# Substitutions in a minibinder against a bacterial nucleotidyltransferase

Target, a bacterial nucleotidyltransferase: MFIEDRPRNWKIRIQDILKCIARIQEYTSGLSLDDFQKDTLRIDAVIRNLEIIGEAASHIPIEIQQKYPDLAWFEMRGMRNIMAHEYFGVSISIIWQTIKRDLAPLAEGMNEILRQEK

Starting minibinder, 88 residues: NARRVRRMLRKAIRKFRRDLVLIVALAEQILEAIRRLEEARRRGASRGEVREKRRHVVIVLQMLGYYVEIVLRSFGRNLRIVARAAAQ

A model of the two together, with the target as the first chain:
């Protein structure tokens, strides 16, 4: 697992991002914000997947990120910084906003990269 | 086409407006956290309690700073997308 072909590993990171998006969407399907705020276990599961997305994004080469400048690379990487702090009620609202508005376009962008890059 | 560009810009503005509402709400929670710290000090709370309340204020301030940067970068990116559409 460690000394693998580093240049090709970044596609695996994109696949990890896609898996995490799908999990988050499954975990939150059919919930309201009020339902989500009360479910500490589900919040923790969502936060864990957002952290993995941020970590995976940090390992995607800068030249790939620059080739797709309309994608939210900075926001993806910043998820780790937000998730590394104790979260609060407004943090849960920020997380919810991310889930409801940002993840689907992100998944579309990740799939586009996989389609265009060998 | 001007109609598409106008729709794209309106969408970007709506998202930005919602993000600003959350920024203001977070800023108001910081004021509340400061008030609670001041109350704890005034009533002579333990050093451990005061330290924890101070740590909370610092964390929320740091989170606000990170979130403001994220919101501004998101809006800037959306404006660049709109600008490219307008140049077509």
């Amino acid at each position: 697992m460690f000394i693998e072909d580093r240049p090709r590993n970044w596609k695996i990171r994109i696949q990890d991002i896609l898996k995490c998006i799908a999990r988050i969407q499954e975990y939150t399907s059919g919930l309201s914000l009020d339902d989500f705020q009360k479910d500490t276990l589900r919040i923790d599961a969502v936060i864990r997947n957002l952290e993995i997305i941020g970590e995976a994004a940090s390992h995607i080469p800068i030249e790939i990120q620059q080739k797709y400048p309309d994608l939210a690379w900075f926001e993806m990487r910043g998820m780790r910084n937000i998730m590394a702090h104790e979260y609060f009620g407004v943090s849960i609202s920020i997380i919810w906003q991310t889930i409801k508005r940002d993840l689907a376009p992100l998944a579309e962008g990740m799939n586009e990269i996989l389609r265009q890059e060998k | 086409n001007a109609r598409r560009v106008r729709r794209m810009l309106r969408k970007a503005i709506r998202k930005f407006r919602r993000d600003l509402v959350l920024i203001v709400a977070l800023a108001e929670q910081i004021l509340e956290a400061i008030r609670r710290l001041e109350e704890a000090r005034r009533r002579g709370a333990s050093r451990g309690e005061v330290r924890e309340k101070r740590r909370h204020v610092v964390i929320v301030l740091q989170m606000l700073g990170y979130y403001v940067e994220i919101v501004l970068r998101s809006f800037g990116r959306n404006l660049r997308i709109v600008a490219r559409a307008a140049a077509q």

The site on the target comprised helical residues, among them F74, E75, G78, N81, I82, V90, S91, I94, Q97 and R101, and loop residues such as D70, E86 and Y87. The structures and outcomes described here are computed predictions, plausible but untested by experiment.

Each variant was built on, and compared with, the best design so far, called the template. The first template was the starting design, which could not be placed reliably on the target. Substitutions and numbered helices always refer to the binder.

## 1. E69Y

E69, in helix 2, had no assignable contacts when it was exchanged for tyrosine. The variant ranked worse. Its placement was also uncertain, so no contact explained the cost of trading an acid for an aromatic ring.

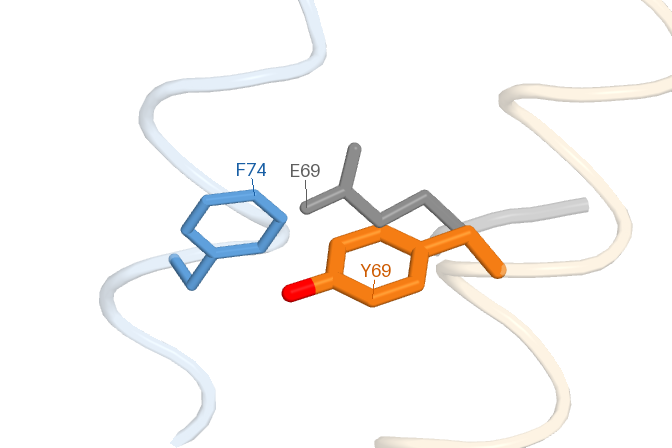
E69Y with target F74, showing the old side chain in gray, the new one in orange and the target residue in blue. Dashes in these pictures mark polar contacts in a single prediction; the text follows the consensus of the predictions, so the two can differ.

## 2. E52R+E69L

Two helix 2 glutamates with no established partners became arginine and leucine. The pair ranked about level with the template and was not kept. This variant could be placed on the target: L69 lay against target F74, a reasonable hydrophobic match, while R52 found no lasting partner.

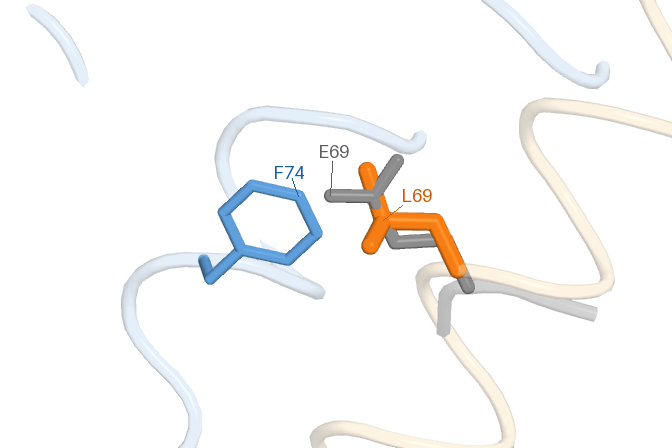
E69L shown with target F74.

## 3. I81K

Lysine replaced I81 in helix 2, whose contacts were unknown. The result was a poorer predicted binder. With no dependable model of either complex, the reason remained open.

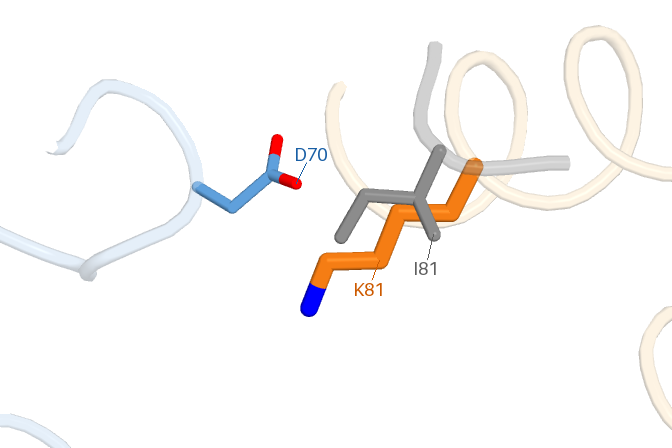
I81K shown with target D70.

## 4. L26R

In helix 1, L26, likewise without defined contacts, became arginine. This variant was expected to be a weaker binder. Its position on the target stayed unresolved, so a penalty for putting charge in place of a hydrophobic side chain was only a guess.

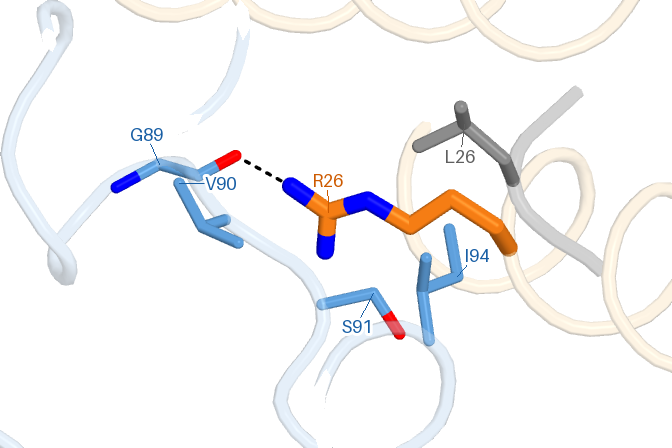
L26R with target G89, V90, S91 and I94.

## 5. L26K+R84Y

L26 became lysine and R84, in helix 2, became tyrosine; neither had known partners. The combination ranked worse and gave no trustworthy binding geometry. It echoed the other positive charge tried at position 26, although R84Y could have contributed.

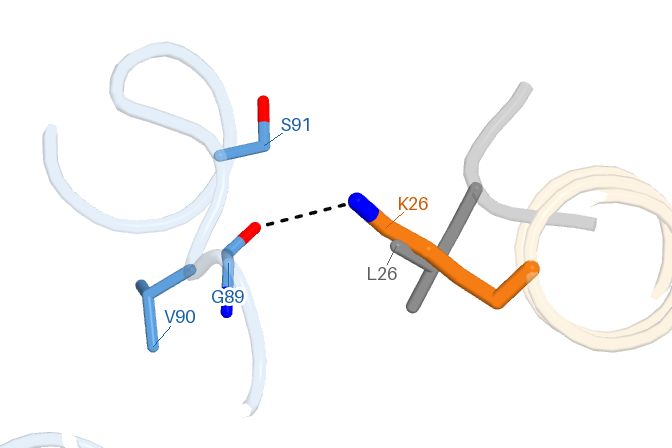
L26K with target G89, V90 and S91.

## 6. V60G

Glycine removed the side chain of V60, a helix 2 residue whose contacts were undefined. The variant ranked far better and became the template. The binder now had a well-defined position, with G60 just grazing target F88. Glycine usually costs helix stability, so the gain suggested that the branched valine had obstructed a close approach to this target loop.

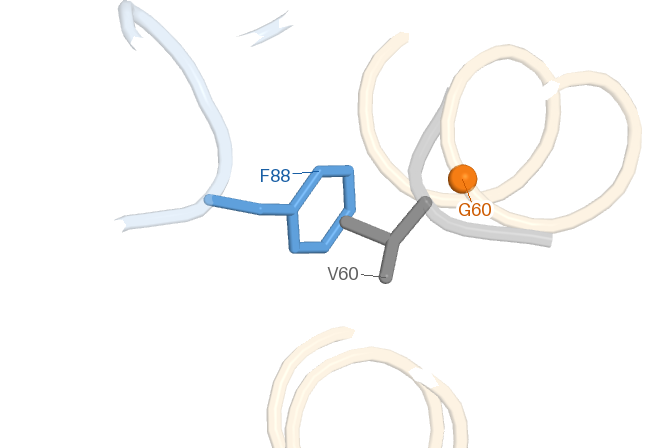
V60G shown with target F88.

## 7. Y66R

Y66 in helix 2, which rested against target N81, was changed to arginine. This made a far poorer predicted binder, and one that could no longer be placed with confidence. A long, charged side chain may have been hard to accommodate here, but there were no contacts to confirm it.

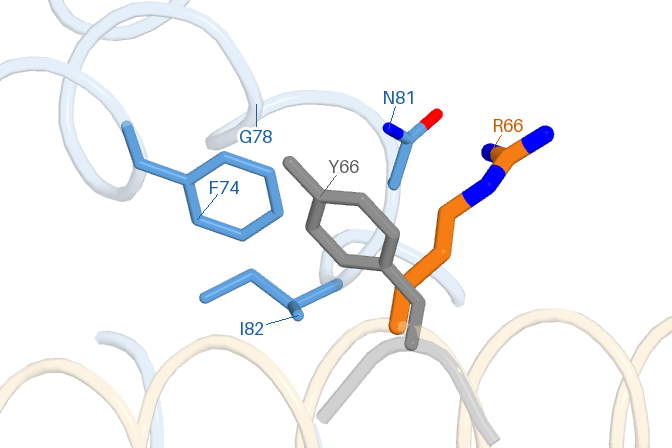
Y66R laid onto the template's pose, with target F74, G78, N81 and I82.

## 8. L22K

Lysine took the place of L22, which packed from helix 1 against target S93 and I94. The substitution was predicted to destabilize the complex. K22 kept both neighbors, reached target V90 and hydrogen-bonded to target Q97. The added contacts probably did not repay the cost of partly burying a charge beside nonpolar side chains.

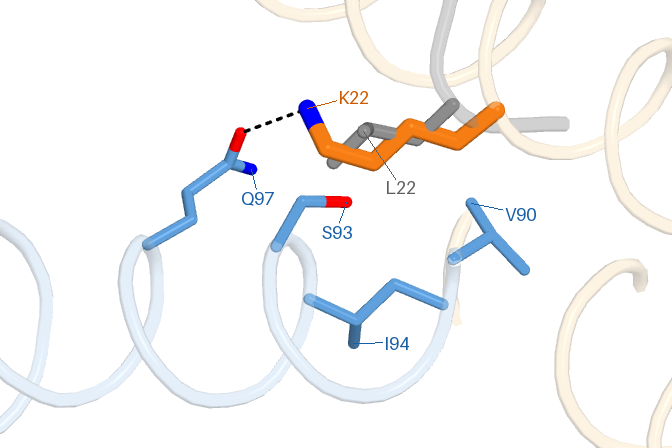
L22K with target V90, S93, I94 and Q97.

## 9. R18E

R18 in helix 1 lay against target R101, with their positive charges close together, and was changed to glutamate. The variant was expected to be a stronger binder and was carried forward. E18 formed a salt bridge with target R101. Binder K15 also gained packing and a backbone hydrogen bond with that arginine, and binder D19 a hydrogen bond to target Q97. Turning repulsion into attraction likely let this stretch of helix settle onto the target.

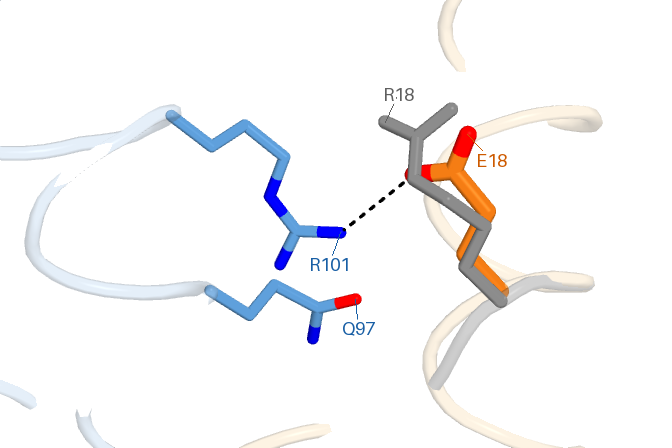
R18E with target Q97 and R101.

## 10. I30W

I30, a helix 1 residue packed against target F88, was enlarged to tryptophan. The variant ranked worse. W30 only brushed target Y87, and the surrounding contacts shifted: binder Q29 moved from target F88 to Y87, while binder L22 and L26 lost target V90 and F88, respectively. Binder R55 gained a salt bridge with target E86, and binder H56 a hydrogen bond to its backbone. The bulky ring seemed to displace more useful packing than these gains replaced.

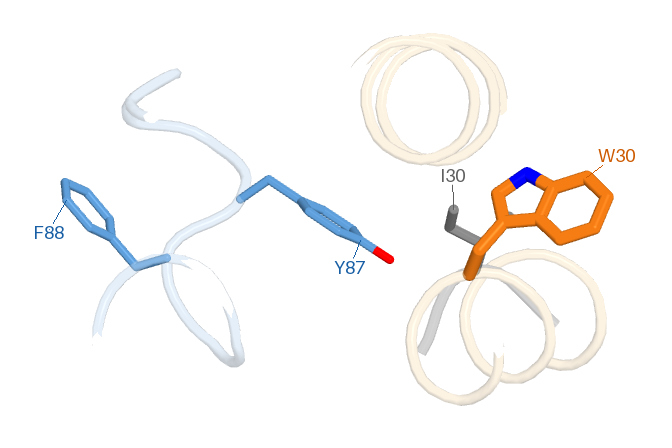
I30W with target Y87 and F88.

## 11. Q29A+Y66A

Two residues were cut back to alanine. Q29 in helix 1 had touched target F88 and V90 and hydrogen-bonded to the target backbone at G89 and V90, while Y66 had leaned on target N81. Together the substitutions were predicted to stabilize the complex, and both entered the template.

A66 still touched target N81. Binder A29, L26 and I30 now gathered on target Y87 instead of F88, binder R55 formed a salt bridge with target E86, and binder L22 lost target V90. Smaller side chains may have allowed a snugger fit around the target loop, but neither substitution was tested alone.

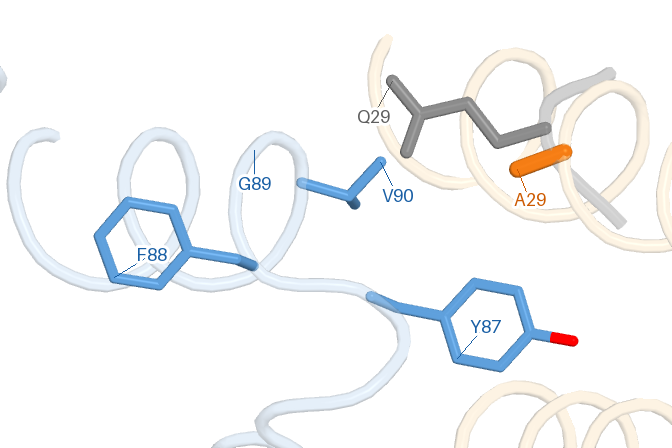
Q29A with target Y87, F88, G89 and V90.

## 12. I30L

I30, now packed against target Y87, was swapped for its isomer leucine. Predicted binding was essentially unchanged, and the template stayed. L30 made only glancing contact with the tyrosine, suggesting that looser packing was tolerable from a side chain of similar size and character.

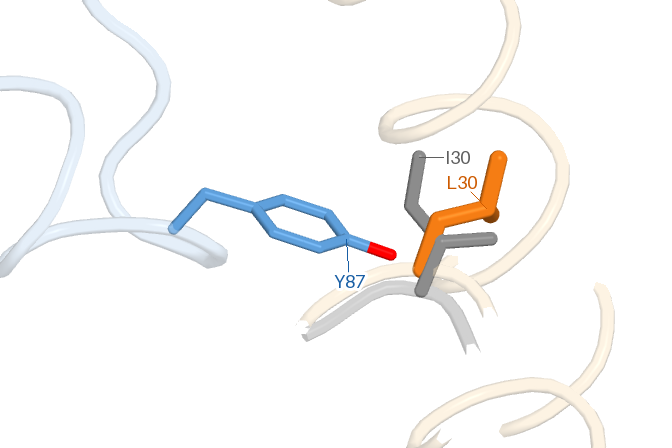
I30L shown with target Y87.

## 13. K15F+M63F

Phenylalanine replaced both K15, which had packing and a backbone hydrogen bond with target R101, and M63, which sat in helix 2 against target I82, Y87 and S91. The variant ranked about the same and was not adopted. F15 preserved the lysine's contacts, and F63 added target A84 and I94 to the methionine's. Both positions appeared to accept the ring, though opposing effects could have canceled.

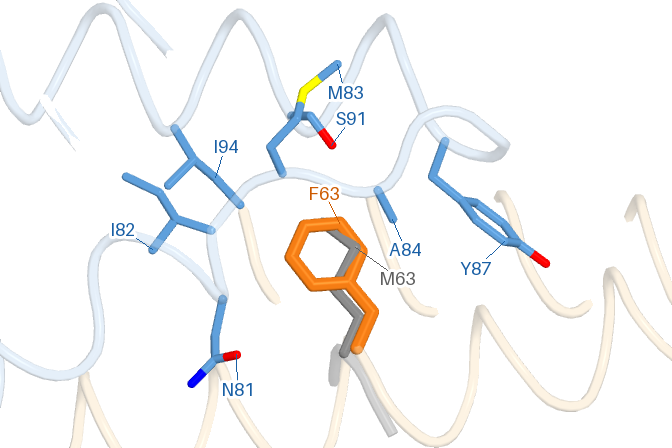
M63F with target residues including I82, A84, Y87, S91 and I94.

## 14. L26A

L26, in contact with target Y87 and V90, was shortened to alanine. The variant was neither a better nor a poorer predicted binder, so leucine was retained. A26 scarcely reached target V90, and binder M63 lost its contact with target S91. The leucine's packing apparently contributed little in this template.

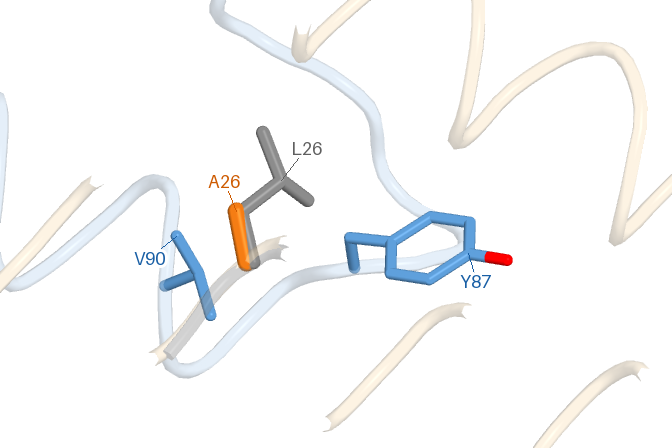
L26A with target Y87 and V90.

## 15. E18Q+M63W

E18, the salt-bridge partner of target R101, became glutamine, and M63, against target I82, Y87 and S91, became tryptophan. A weaker binder was predicted. Q18 held the arginine through a hydrogen bond only. W63 traded target I82 for A84 and I94 and hydrogen-bonded to the backbone of target N81.

Binder I59, Y67 and I70 lost their packing on target Y87, I82 and G78, respectively, although binder S74 gained a hydrogen bond to target E75. The missing charge, a ring large enough to shift helix 2, or both could have been responsible.

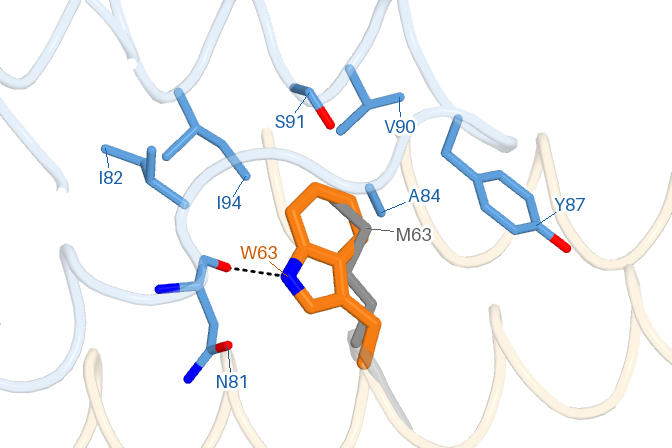
M63W with target residues including N81, I82, A84, Y87 and I94.

## 16. I30M+R77I

Methionine replaced I30, next to target Y87, and isoleucine replaced R77 in helix 2. The arginine had lain along target D70, L71 and A72, with a hydrogen bond to the D70 backbone and a salt bridge to target E75. The variant ranked far worse and had no reliable placement. Isoleucine could not supply those polar interactions, making their loss a plausible cause, but the effect of I30M was not separated.

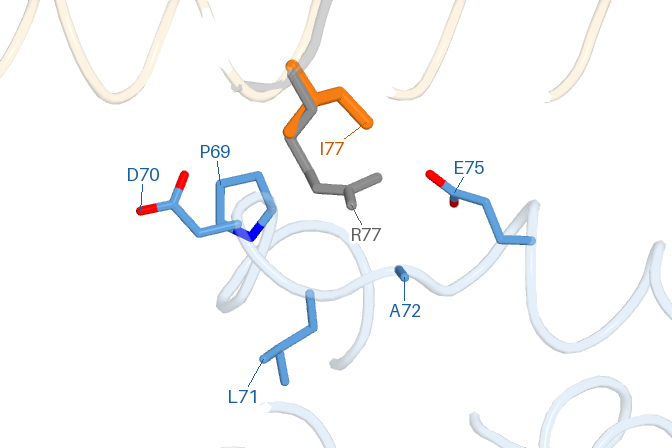
R77I laid onto the template's pose, with target P69, D70, L71, A72 and E75.

## 17. M63Q

M63 alone, among target I82, Y87 and S91, was changed to glutamine. This was predicted to destabilize the complex. Q63 kept target I82 and hydrogen-bonded to S91, but no longer packed against Y87. Since the two side chains are similar in length, the result pointed to a preference for nonpolar contact here.

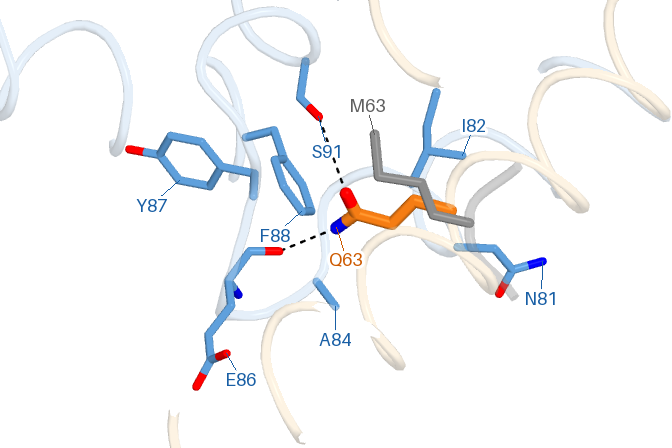
M63Q with target residues including I82, Y87 and S91.

## 18. Y67M

Y67 in helix 2, which touched target I82 and I94, became methionine. The variant was a poorer predicted binder. M67 touched the same residues, so the contacts alone did not explain the drop. A broad, rigid ring may have covered them better than a flexible chain.

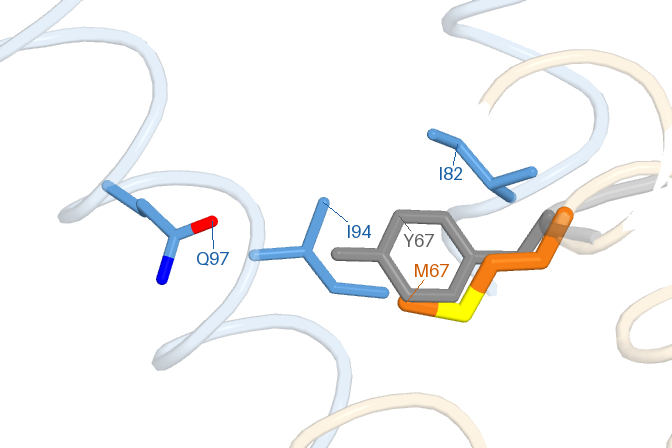
Y67M with target I82, I94 and Q97.

## 19. K15N+M63D

K15, beside target R101, became asparagine, and M63, against target I82, Y87 and S91, became aspartate. The variant was expected to be a weaker binder. N15 retained the lysine's contacts, whereas D63 gave up the methionine's packing for a hydrogen bond to target H85.

Binder R55 and H56 lost contacts with target E86, and binder I59 moved from target Y87 to H85. Binder A25 and I70 picked up target V90 and M79, respectively. A short, charged residue at position 63 seemed the likelier cause, in keeping with M63Q, though K15N could not be excluded.

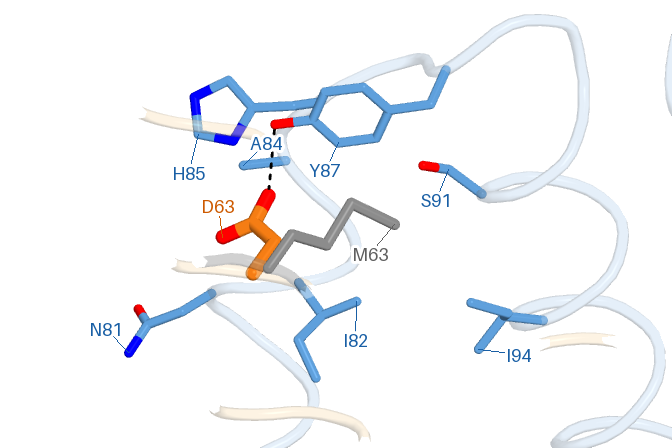
M63D with target residues including I82, H85, Y87 and S91.

## The final design

The best design was variant 11, which carried R18E+Q29A+V60G+Y66A. It ranked far better than the starting design, and its interface was predicted with confidence.

Final sequence: NARRVRRMLRKAIRKFREDLVLIVALAEAILEAIRRLEEARRRGASRGEVREKRRHVVIGLQMLGAYVEIVLRSFGRNLRIVARAAAQ

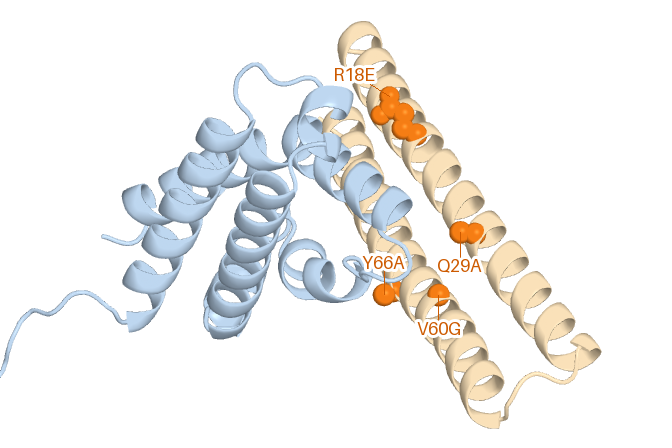
The final complex, with the target in pale blue, the binder in pale orange and the side chains that differ from the start as orange spheres.

## What the target wants from a binder

At the center of the interface, the predictions favored nonpolar packing from helix 2, where I59, M63, Y67 and I70 together covered target F74, I82, Y87 and I94. Position 63 suited methionine and appeared to accept phenylalanine, while position 67 did better with tyrosine than methionine. Helix 1 added L22 against target I94, and L26, A29 and I30 around target Y87, with room for alanine at 26 or leucine at 30. Small residues were favored at binder position 60, where glycine gave the one large gain, and at 29 and 66 as a pair.

Around that center, the predictions favored complementary charges. Binder E18 and D19 faced target R101, and binder R55, R77 and R84 paired with target E86, E75 and D70, respectively. Of these, only the acid at 18 was tested in isolation.

The predictions argued against positive charge at binder positions 18, 22 and 66, and less securely at 26 and 81. They also disfavored tryptophan at 30 and polar side chains at 63, even when new hydrogen bonds formed. On the evidence of paired substitutions only, tryptophan at 63 and the loss of R77 were also best avoided.